A binder for this carrier domain-containing protein from Budviciaceae faces a mixed surface, where nonpolar side chains on helices lie beside acidic ones on loops. It must shield the first from water without leaving the charges of the second unpartnered. All structures here were modelled, so every effect on binding is a prediction rather than a measurement.

Target: MDYLQQSKTILSGCLSVPVDRIEADSTLEGLKPGLDSVTFASIMMEVERRVKKEVPAAEWLDLETAADLARILERHGRE

Starting nanobody: QVQLVESGGGLVQAGGSLRLSCAASGRTSRIKVTGWFRQAPGKEREFVAAINLSGGITYYADSVKGRFTISRDNAKNTVYLQMNSLKPEDTAVYYCAAGRWGVGPLNEDWYKYWGQGTQVTVSS

The predicted pose of the binder on its target:
Amino acid sequence: MDYLQQSKTILSGCLSVPVDRIEADSTLEGLKPGLDSVTFASIMMEVERRVKKEVPAAEWLDLETAADLARILERHGRE
Amino acid sequence: QVQLVESGGGLVQAGGSLRLSCAASGRTSRIKVTGWFRQAPGKEREFVAAINLSGGITYYADSVKGRFTISRDNAKNTVYLQMNSLKPEDTAVYYCAAGRWGVGPLNEDWYKYWGQGTQVTVSS
């Protein structure tokens, strides 16, 4: 399972950014300046829909990049 | 890194008023919400009030609605809690907290940065 590709797919959909412009070190706020709480919540919902559980707040607070989101997916993901 | 410093606590008679301040410094652009929590001796810390810093939306615990008002001064990076009609049950250490993303303003788990606390004591 390619968690980085899943991360890029989620970010592409939620932020309305072409997937091919997203790199592992791309930051969420760099991809979408002025990222608001509604848009961030949509990312959370899509991740939690895929892993089928709530992800603890602490992991979201440390999130910066597409790679960070991939690590959340991997830590909580189902195979 | 964000630092938060509370001030304005003290001793006040029931029915009185206090104004708490929370001054933020450091990388304050990362703060999307500022909240106040309080902890009385022997009790769990509880939510009091919060303000979303982009839209100014405010949230209050039912126990303080109509008596407390949260506000901000963006030029000073300071959030205030005006506490009116104080009751002995408002006695607690009051903590200022700052949250990233703006999610879960009532939930302390969504607040990354915390002040040291300021004591508020309301006497009968």

Residues are numbered sequentially along each chain, not by an antibody scheme, and all edits are in the nanobody.

## Trial 1: Gly55Asp + Gly104Tyr

Neither Gly55 in CDR2 nor Gly104 in CDR3 had a steady target contact. With both replaced, the design was predicted to bind better and became the best design so far. Asp55 made no lasting contact, and Tyr104 grazed the target's Met44. The binder's Trp101 gained a backbone hydrogen bond to the target's Ser37, while its Trp110 lost contact with Leu61. The loop may have settled differently, but neither edit can be credited alone.

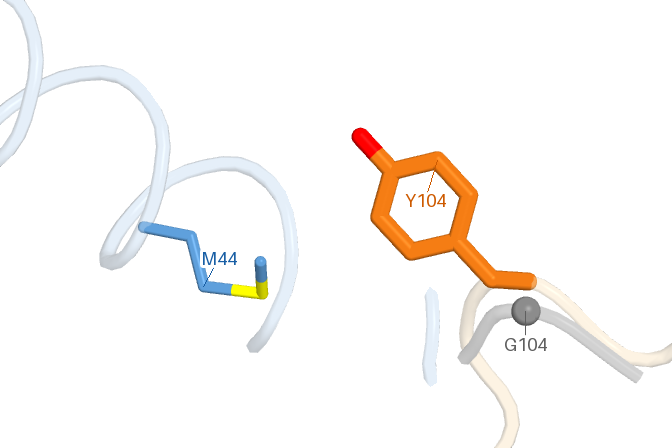
Gly104Tyr beside the target's Met44, with old side chains gray, new ones orange and target residues blue. Here and below, any dashes link polar atoms that lie close in one sampled model; a bond that most other predictions lack is treated as absent in the text.

## Trial 2: Arg100His + Trp110Leu

In CDR3, Arg100 formed a salt bridge with the target's Glu64 and hydrogen bonds to the backbone of Leu61 and Leu63. Trp110 lay against the target's Met44, Ala57 and Trp60. The pair was predicted to be very damaging, and no reliable complex emerged. Histidine lacks arginine's reach and dependable charge, and leucine covers less surface than tryptophan, so either could be responsible.

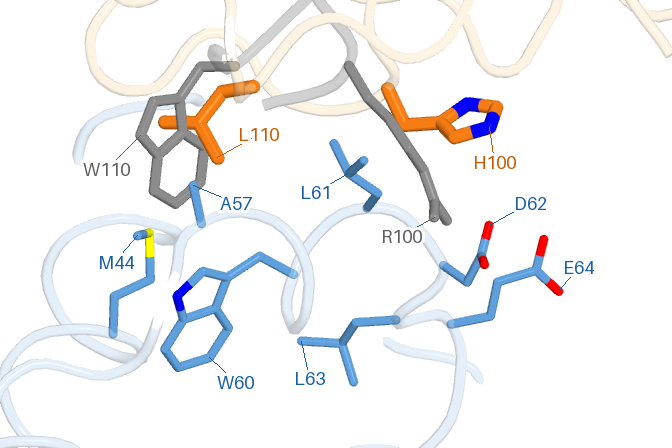
Arg100His + Trp110Leu near the target's Met44, Trp60 and Glu64.

## Trial 3: Val103Pro + Asp109Asn

Val103 in CDR3 rested on the target's Ala41 and Met44, while Asp109 skimmed Ala57 and Leu61. The variant was predicted to bind much worse and could not be placed with confidence. Proline may have distorted the loop, though the lost charge at 109 could also have mattered.

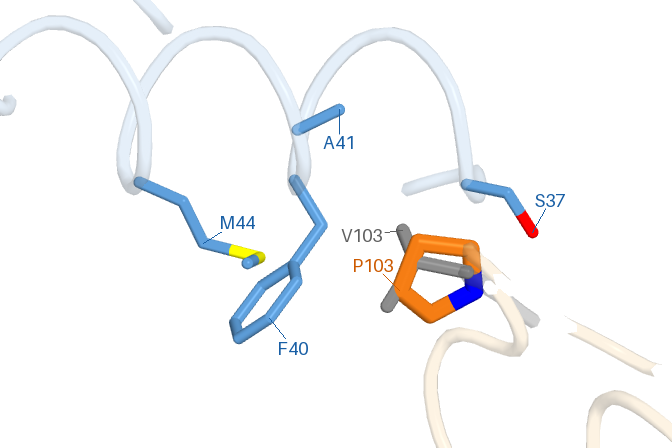
Val103Pro near the target's Phe40, Ala41 and Met44.

## Trial 4: Asp109Glu

This edit lengthened the acid at the fringe of the target's Ala57 and Leu61. It was predicted to be harmless but no improvement, and was not kept. Glu109 made the same glancing contacts, suggesting room for an extra methylene.

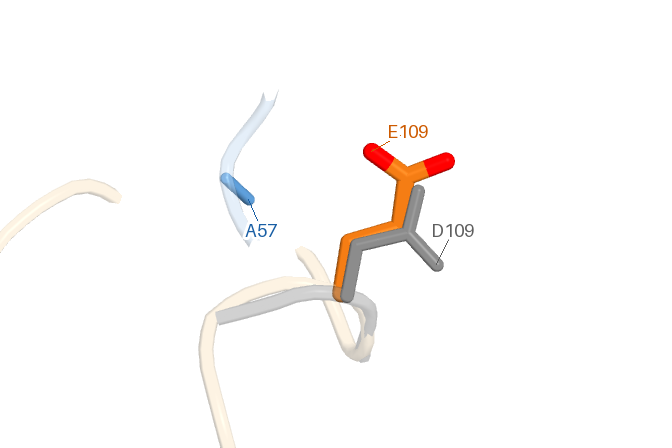
Asp109Glu beside the target's Ala57.

## Trial 5: Trp101Ile

Trp101 in CDR3 pressed against the target's Leu35, Phe40 and Leu61, and hydrogen-bonded to Ser37 and the backbone of Trp60. With isoleucine, the modelled interaction got far weaker, leaving no credible pose. A nonpolar side chain was apparently not enough without the indole's broad face and NH donor.

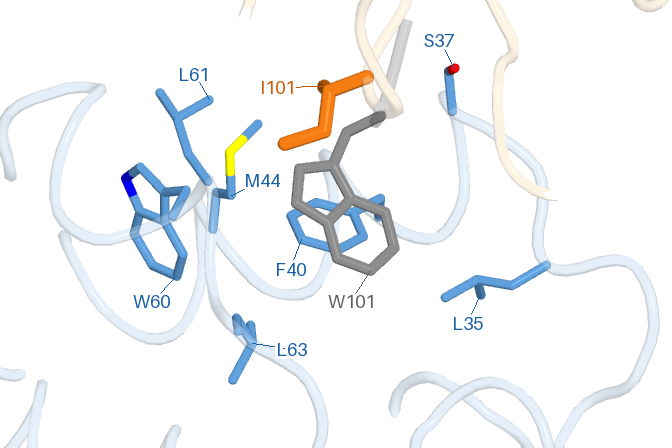
Trp101Ile among the target's Leu35, Phe40, Trp60 and Leu61.

## Trial 6: Gly99Ser + Tyr104Gly

Gly99 in CDR3 had no steady contact, and Tyr104 only brushed the target's Met44. These edits were predicted to be very harmful. Neither new residue held the target. The binder's Val103 gained the target's Phe40, but its Arg100 lost the hydrogen bond to Leu61. Restoring glycine at 104 may have loosened the loop, although serine's share is unknown.

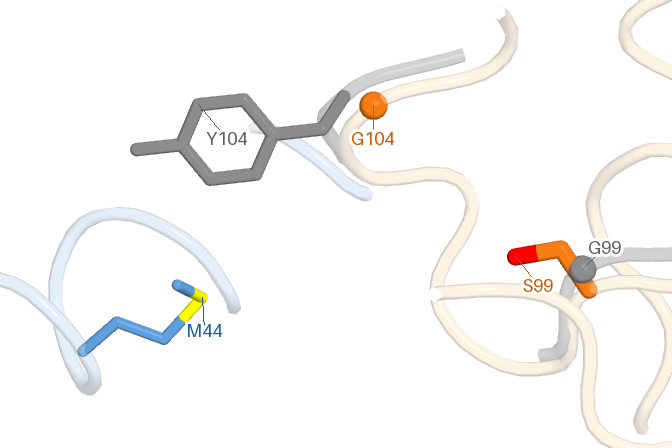
Gly99Ser + Tyr104Gly near the target's Met44.

## Trial 7: Val103Arg

Arginine replaced the valine that sat on the target's Ala41 and Met44. The design was predicted to bind far worse. Arg103 retained only Met44, and the binder's Arg100 again lost its bond to the target's Leu61. A long, charged side chain probably fitted this nonpolar spot poorly.

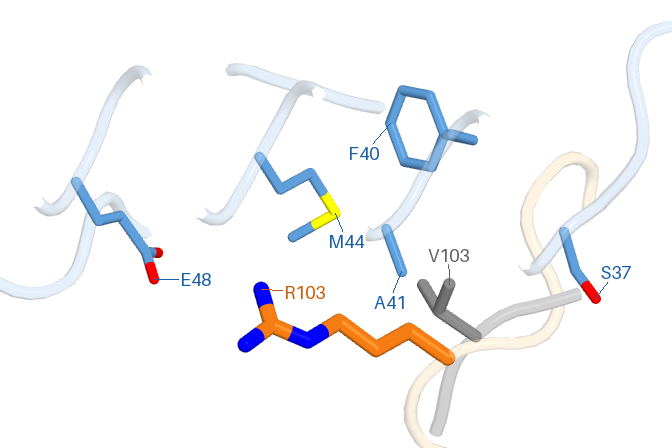
Val103Arg near the target's Ala41, Met44 and Glu48.

## Trial 8: Asn52Lys + Gly102Ala

Asn52 in CDR2 hydrogen-bonded to the target's Ser37, which Gly102 in CDR3 touched lightly. The modelled interaction got weaker. Lys52 found no steady partner, while the backbone of Ala102 bonded to Ser37. The binder's Trp110 gained the target's Phe40, but Trp101 lost both hydrogen bonds and Lys112 no longer leaned on Leu61. The new contacts seemingly did not repay these losses.

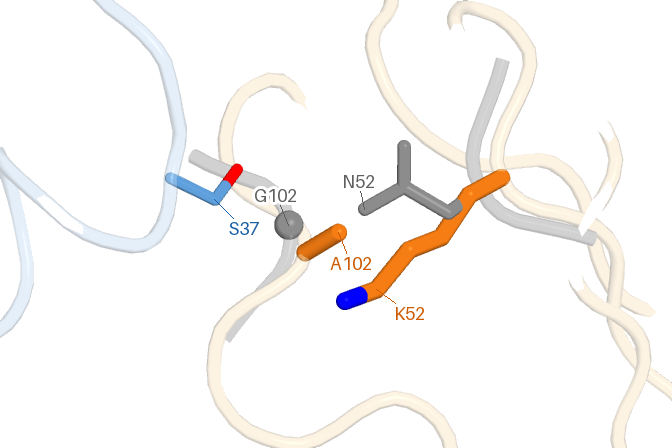
Asn52Lys + Gly102Ala around the target's Ser37.

## Trial 9: Asn52Asp + Arg100Asn + Tyr104Ser + Asp109Asn

Asn52 bonded to the target's Ser37 and Arg100 to Leu61, Leu63 and Glu64, while Tyr104 and Asp109 made only marginal contacts. The combination was predicted to be severely damaging, with no dependable pose. Losing arginine's polar network is a plausible cause, but four simultaneous edits prevent a firm assignment.

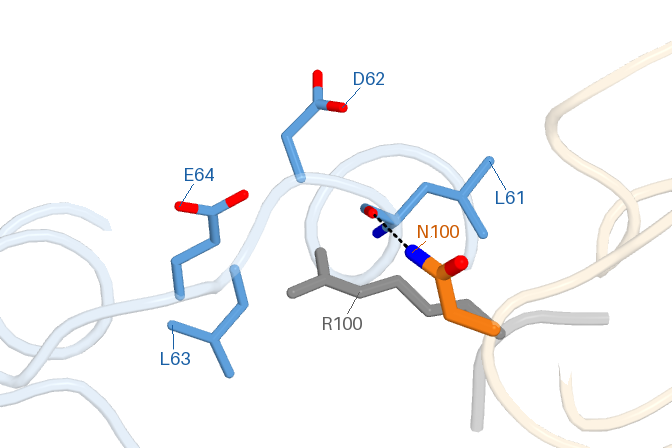
Arg100Asn beside the target's Leu61, Leu63 and Glu64.

## Trial 10: Trp101Met + Trp110Tyr

Trp101 covered the target's Leu35, Phe40 and Leu61, and Trp110 covered Met44, Ala57 and Trp60. This variant was predicted to bind much worse. Met101 touched the target's Phe40 and Trp60 without tryptophan's hydrogen bonds, and Tyr110 kept only Met44 and Ala57. The binder's Lys32 also lost a salt bridge to the target's Glu29. The smaller side chains probably covered the patch less completely.

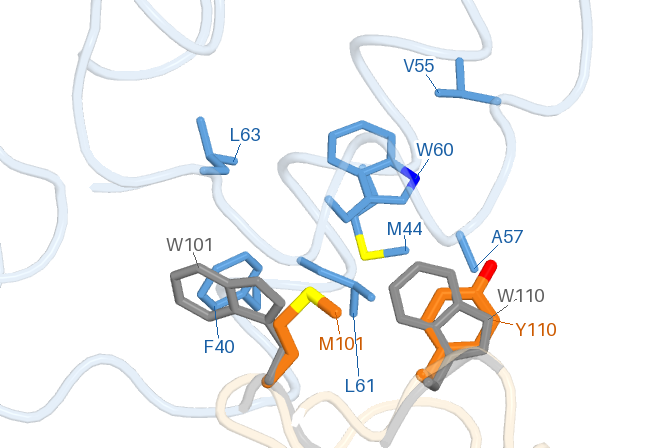
Trp101Met + Trp110Tyr near the target's Phe40, Met44, Ala57 and Trp60.

## Trial 11: Gly99Asn

Gly99, just before the binder's Arg100, had no lasting contact with the target. Asparagine here was predicted to be advantageous, and the variant became the best design so far. Asn99 made no steady contact either. However, the binder's Arg30 gained a salt bridge to the target's Glu29, its Lys32 a hydrogen bond to the Leu35 backbone, and its Val103 contact with Phe40. The effect was presumably indirect, perhaps through loop shape.

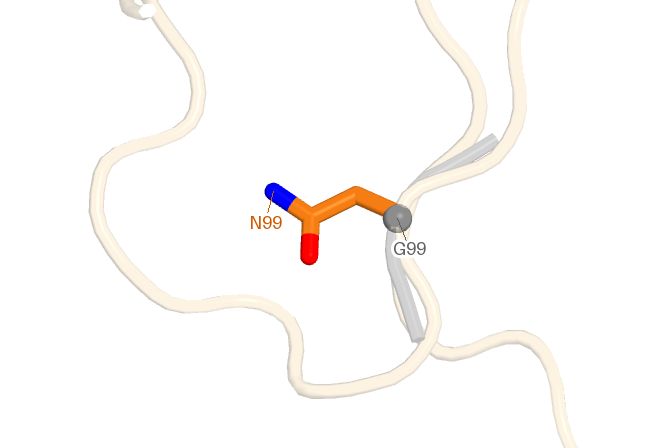
Gly99Asn, with no target residue close enough to be drawn.

## Trial 12: Asn52Arg + Ile57Thr + Pro105Val + Lys112Arg

In the best design so far, Asn52 and Ile57 in CDR2 and Pro105 in CDR3 had no steady contacts. Lys112 in CDR3 leaned on the target's Leu61 and paired with Asp62. The set was predicted to be helpful, and all four edits were carried forward. Arg52 hydrogen-bonded to the target's Ser37, and Arg112 kept lysine's contacts while also packing against Asp62. Thr57 and Val105 stayed clear, and the binder's Lys32 gained contact with the target's Asp36. Arginine's broad guanidinium group may have suited both polar sites, but no edit was isolated.

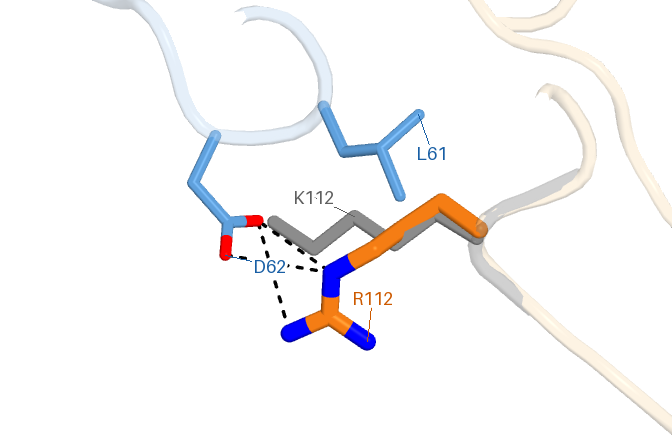
Lys112Arg beside the target's Leu61 and Asp62.

## Trial 13: Trp101Tyr + Asp109Glu

Trp101 lay on the target's Leu35 and Phe40 and bonded to Ser37 and Trp60, while Asp109 grazed Ala57 and Leu61. The modelled interaction got much weaker. Tyr101 kept the packing and the Ser37 bond, but bonded to the backbone of Leu63 instead of Trp60. The binder's Arg30 and Arg100 both lost the target's Glu29, and its Lys32 lost Asp36. Since Asp109Glu alone had been tolerated earlier, tyrosine's different donor geometry was the likelier cause.

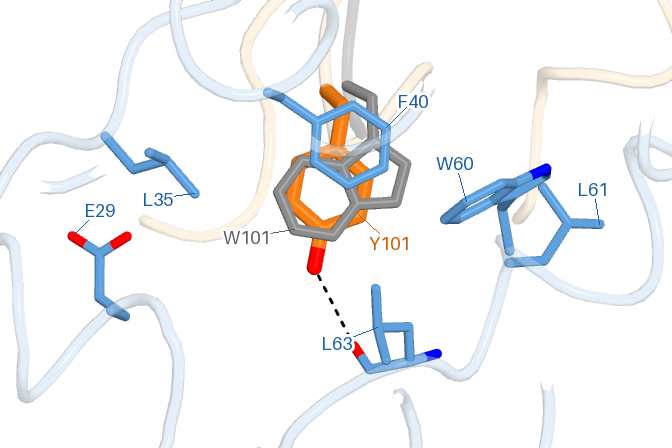
Trp101Tyr near the target's Leu35, Phe40, Trp60 and Leu63.

## Trial 14: Arg100Lys + Trp101Glu

Arg100 now bridged the target's Glu29 and Glu64 while bonding to Leu61 and Leu63, and Trp101 sat on Leu35 and Phe40. Replacing both was predicted to be highly damaging, and the model found no convincing arrangement. Lysine kept the charge with fewer donors, while glutamate probably brought an unwelcome acid to a nonpolar patch.

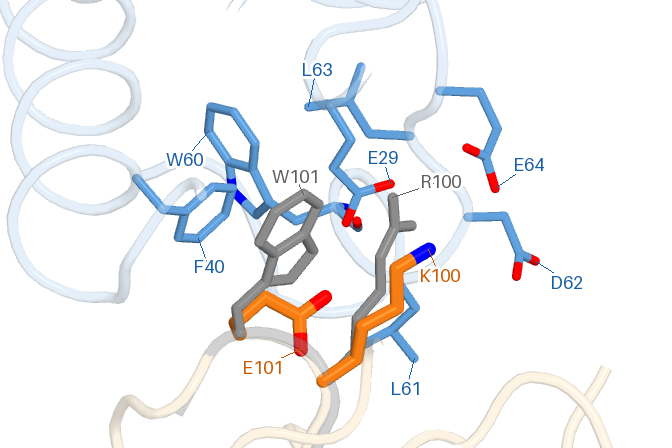
Arg100Lys + Trp101Glu overlaid on the earlier pose, near the target's Glu29, Phe40 and Glu64.

## Trial 15: Trp101Leu

Leucine replaced the ring that contacted the target's Leu35, Phe40 and Trp60 backbone. The variant was predicted to bind far worse. Leu101 touched only Phe40, and the binder's Arg30 and Lys32 lost their contacts with the target's Glu29, Leu35 and Asp36. Tryptophan thus appeared to help position CDR1 as well.

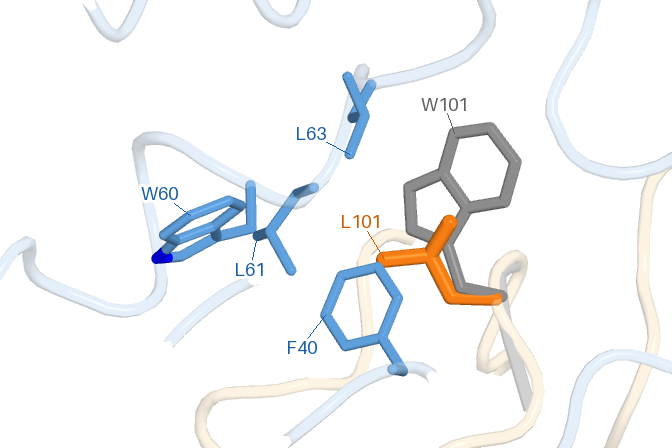
Trp101Leu near the target's Phe40, Trp60 and Leu61, with the old binder overlaid on the new pose.

## Trial 16: Arg52Ser + Trp110Asp

Arg52 bonded to the target's Ser37, and Trp110 spanned Phe40, Met44, Ala57 and Trp60. The edits were predicted to be very harmful, and the binder's placement became uncertain. Serine may have been too short, and a small acid was probably ill suited to that hydrophobic surface.

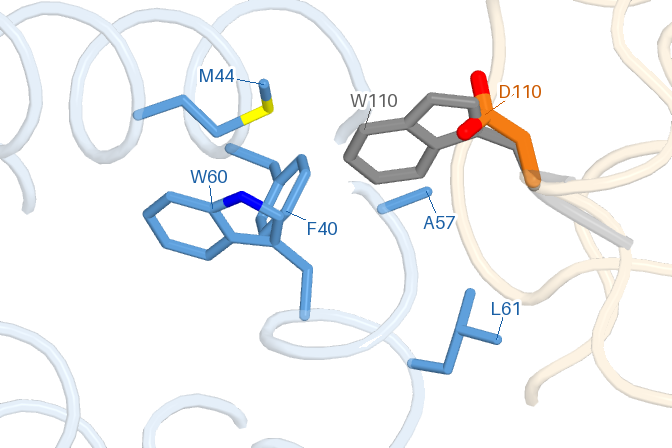
Trp110Asp overlaid on the earlier pose, near the target's Phe40, Met44, Ala57 and Trp60.

## Trial 17: Arg100Asp + Gly102Leu

Arg100 paired with the target's Glu29 and Glu64, and Gly102 just reached Ser37. The design was predicted to bind much worse, without a trustworthy pose. Aspartate would be expected to repel the glutamates, and leucine may have crowded the loop.

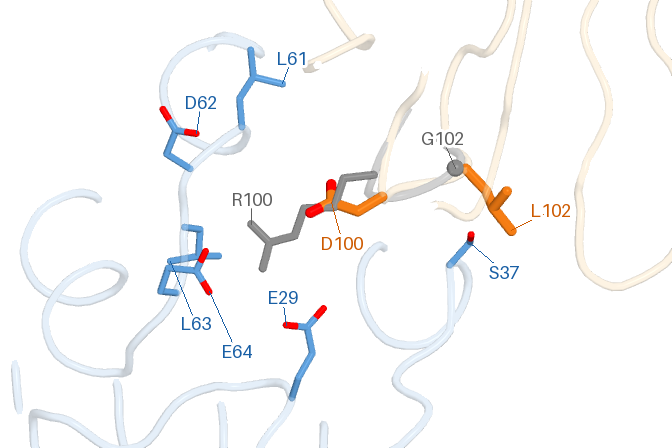
Arg100Asp + Gly102Leu overlaid on the earlier pose, near the target's Glu29, Ser37 and Glu64.

## What the target wants

The best design overall came from trial 12 and carried Asn52Arg + Gly55Asp + Ile57Thr + Gly99Asn + Gly104Tyr + Pro105Val + Lys112Arg. It was predicted to bind far better than the start, with a confidently modelled interface.

Final nanobody: QVQLVESGGGLVQAGGSLRLSCAASGRTSRIKVTGWFRQAPGKEREFVAAIRLSDGTTYYADSVKGRFTISRDNAKNTVYLQMNSLKPEDTAVYYCAANRWGVYVLNEDWYRYWGQGTQVTVSS

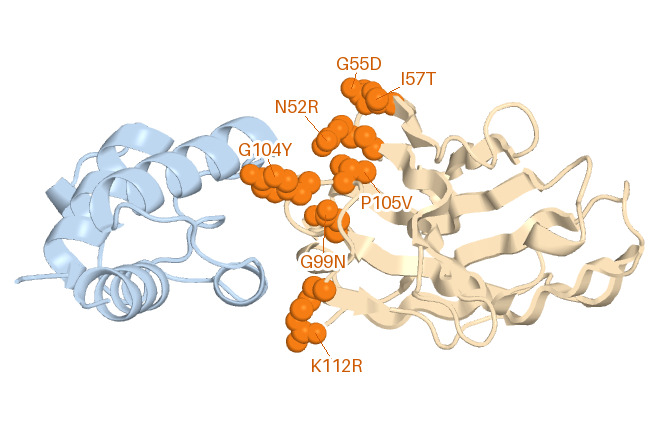
The final complex, with the target pale blue, the binder pale orange and side chains that differ from the start as orange spheres.

The predictions favor a hydrophobic centre on the binder: Trp101 against the target's Leu35 and Phe40, Trp110 across Phe40, Met44, Ala57 and Trp60, and a compact Val103 on Phe40. Position 101 appears to need both a large ring and a donor aimed at the target's Trp60 backbone.

Around this centre, they favor long basic side chains: Arg30 and Arg100 for the target's Glu29 and Glu64, Arg112 for Asp62, Lys32 beside Leu35 and Asp36, and Arg52 for Ser37. Asparagine was preferred to glycine at binder position 99 despite making no steady contact.

The predictions argue against shrinking either tryptophan, replacing Arg100 or putting arginine at 103, although positions 100 and 110 were only changed alongside others.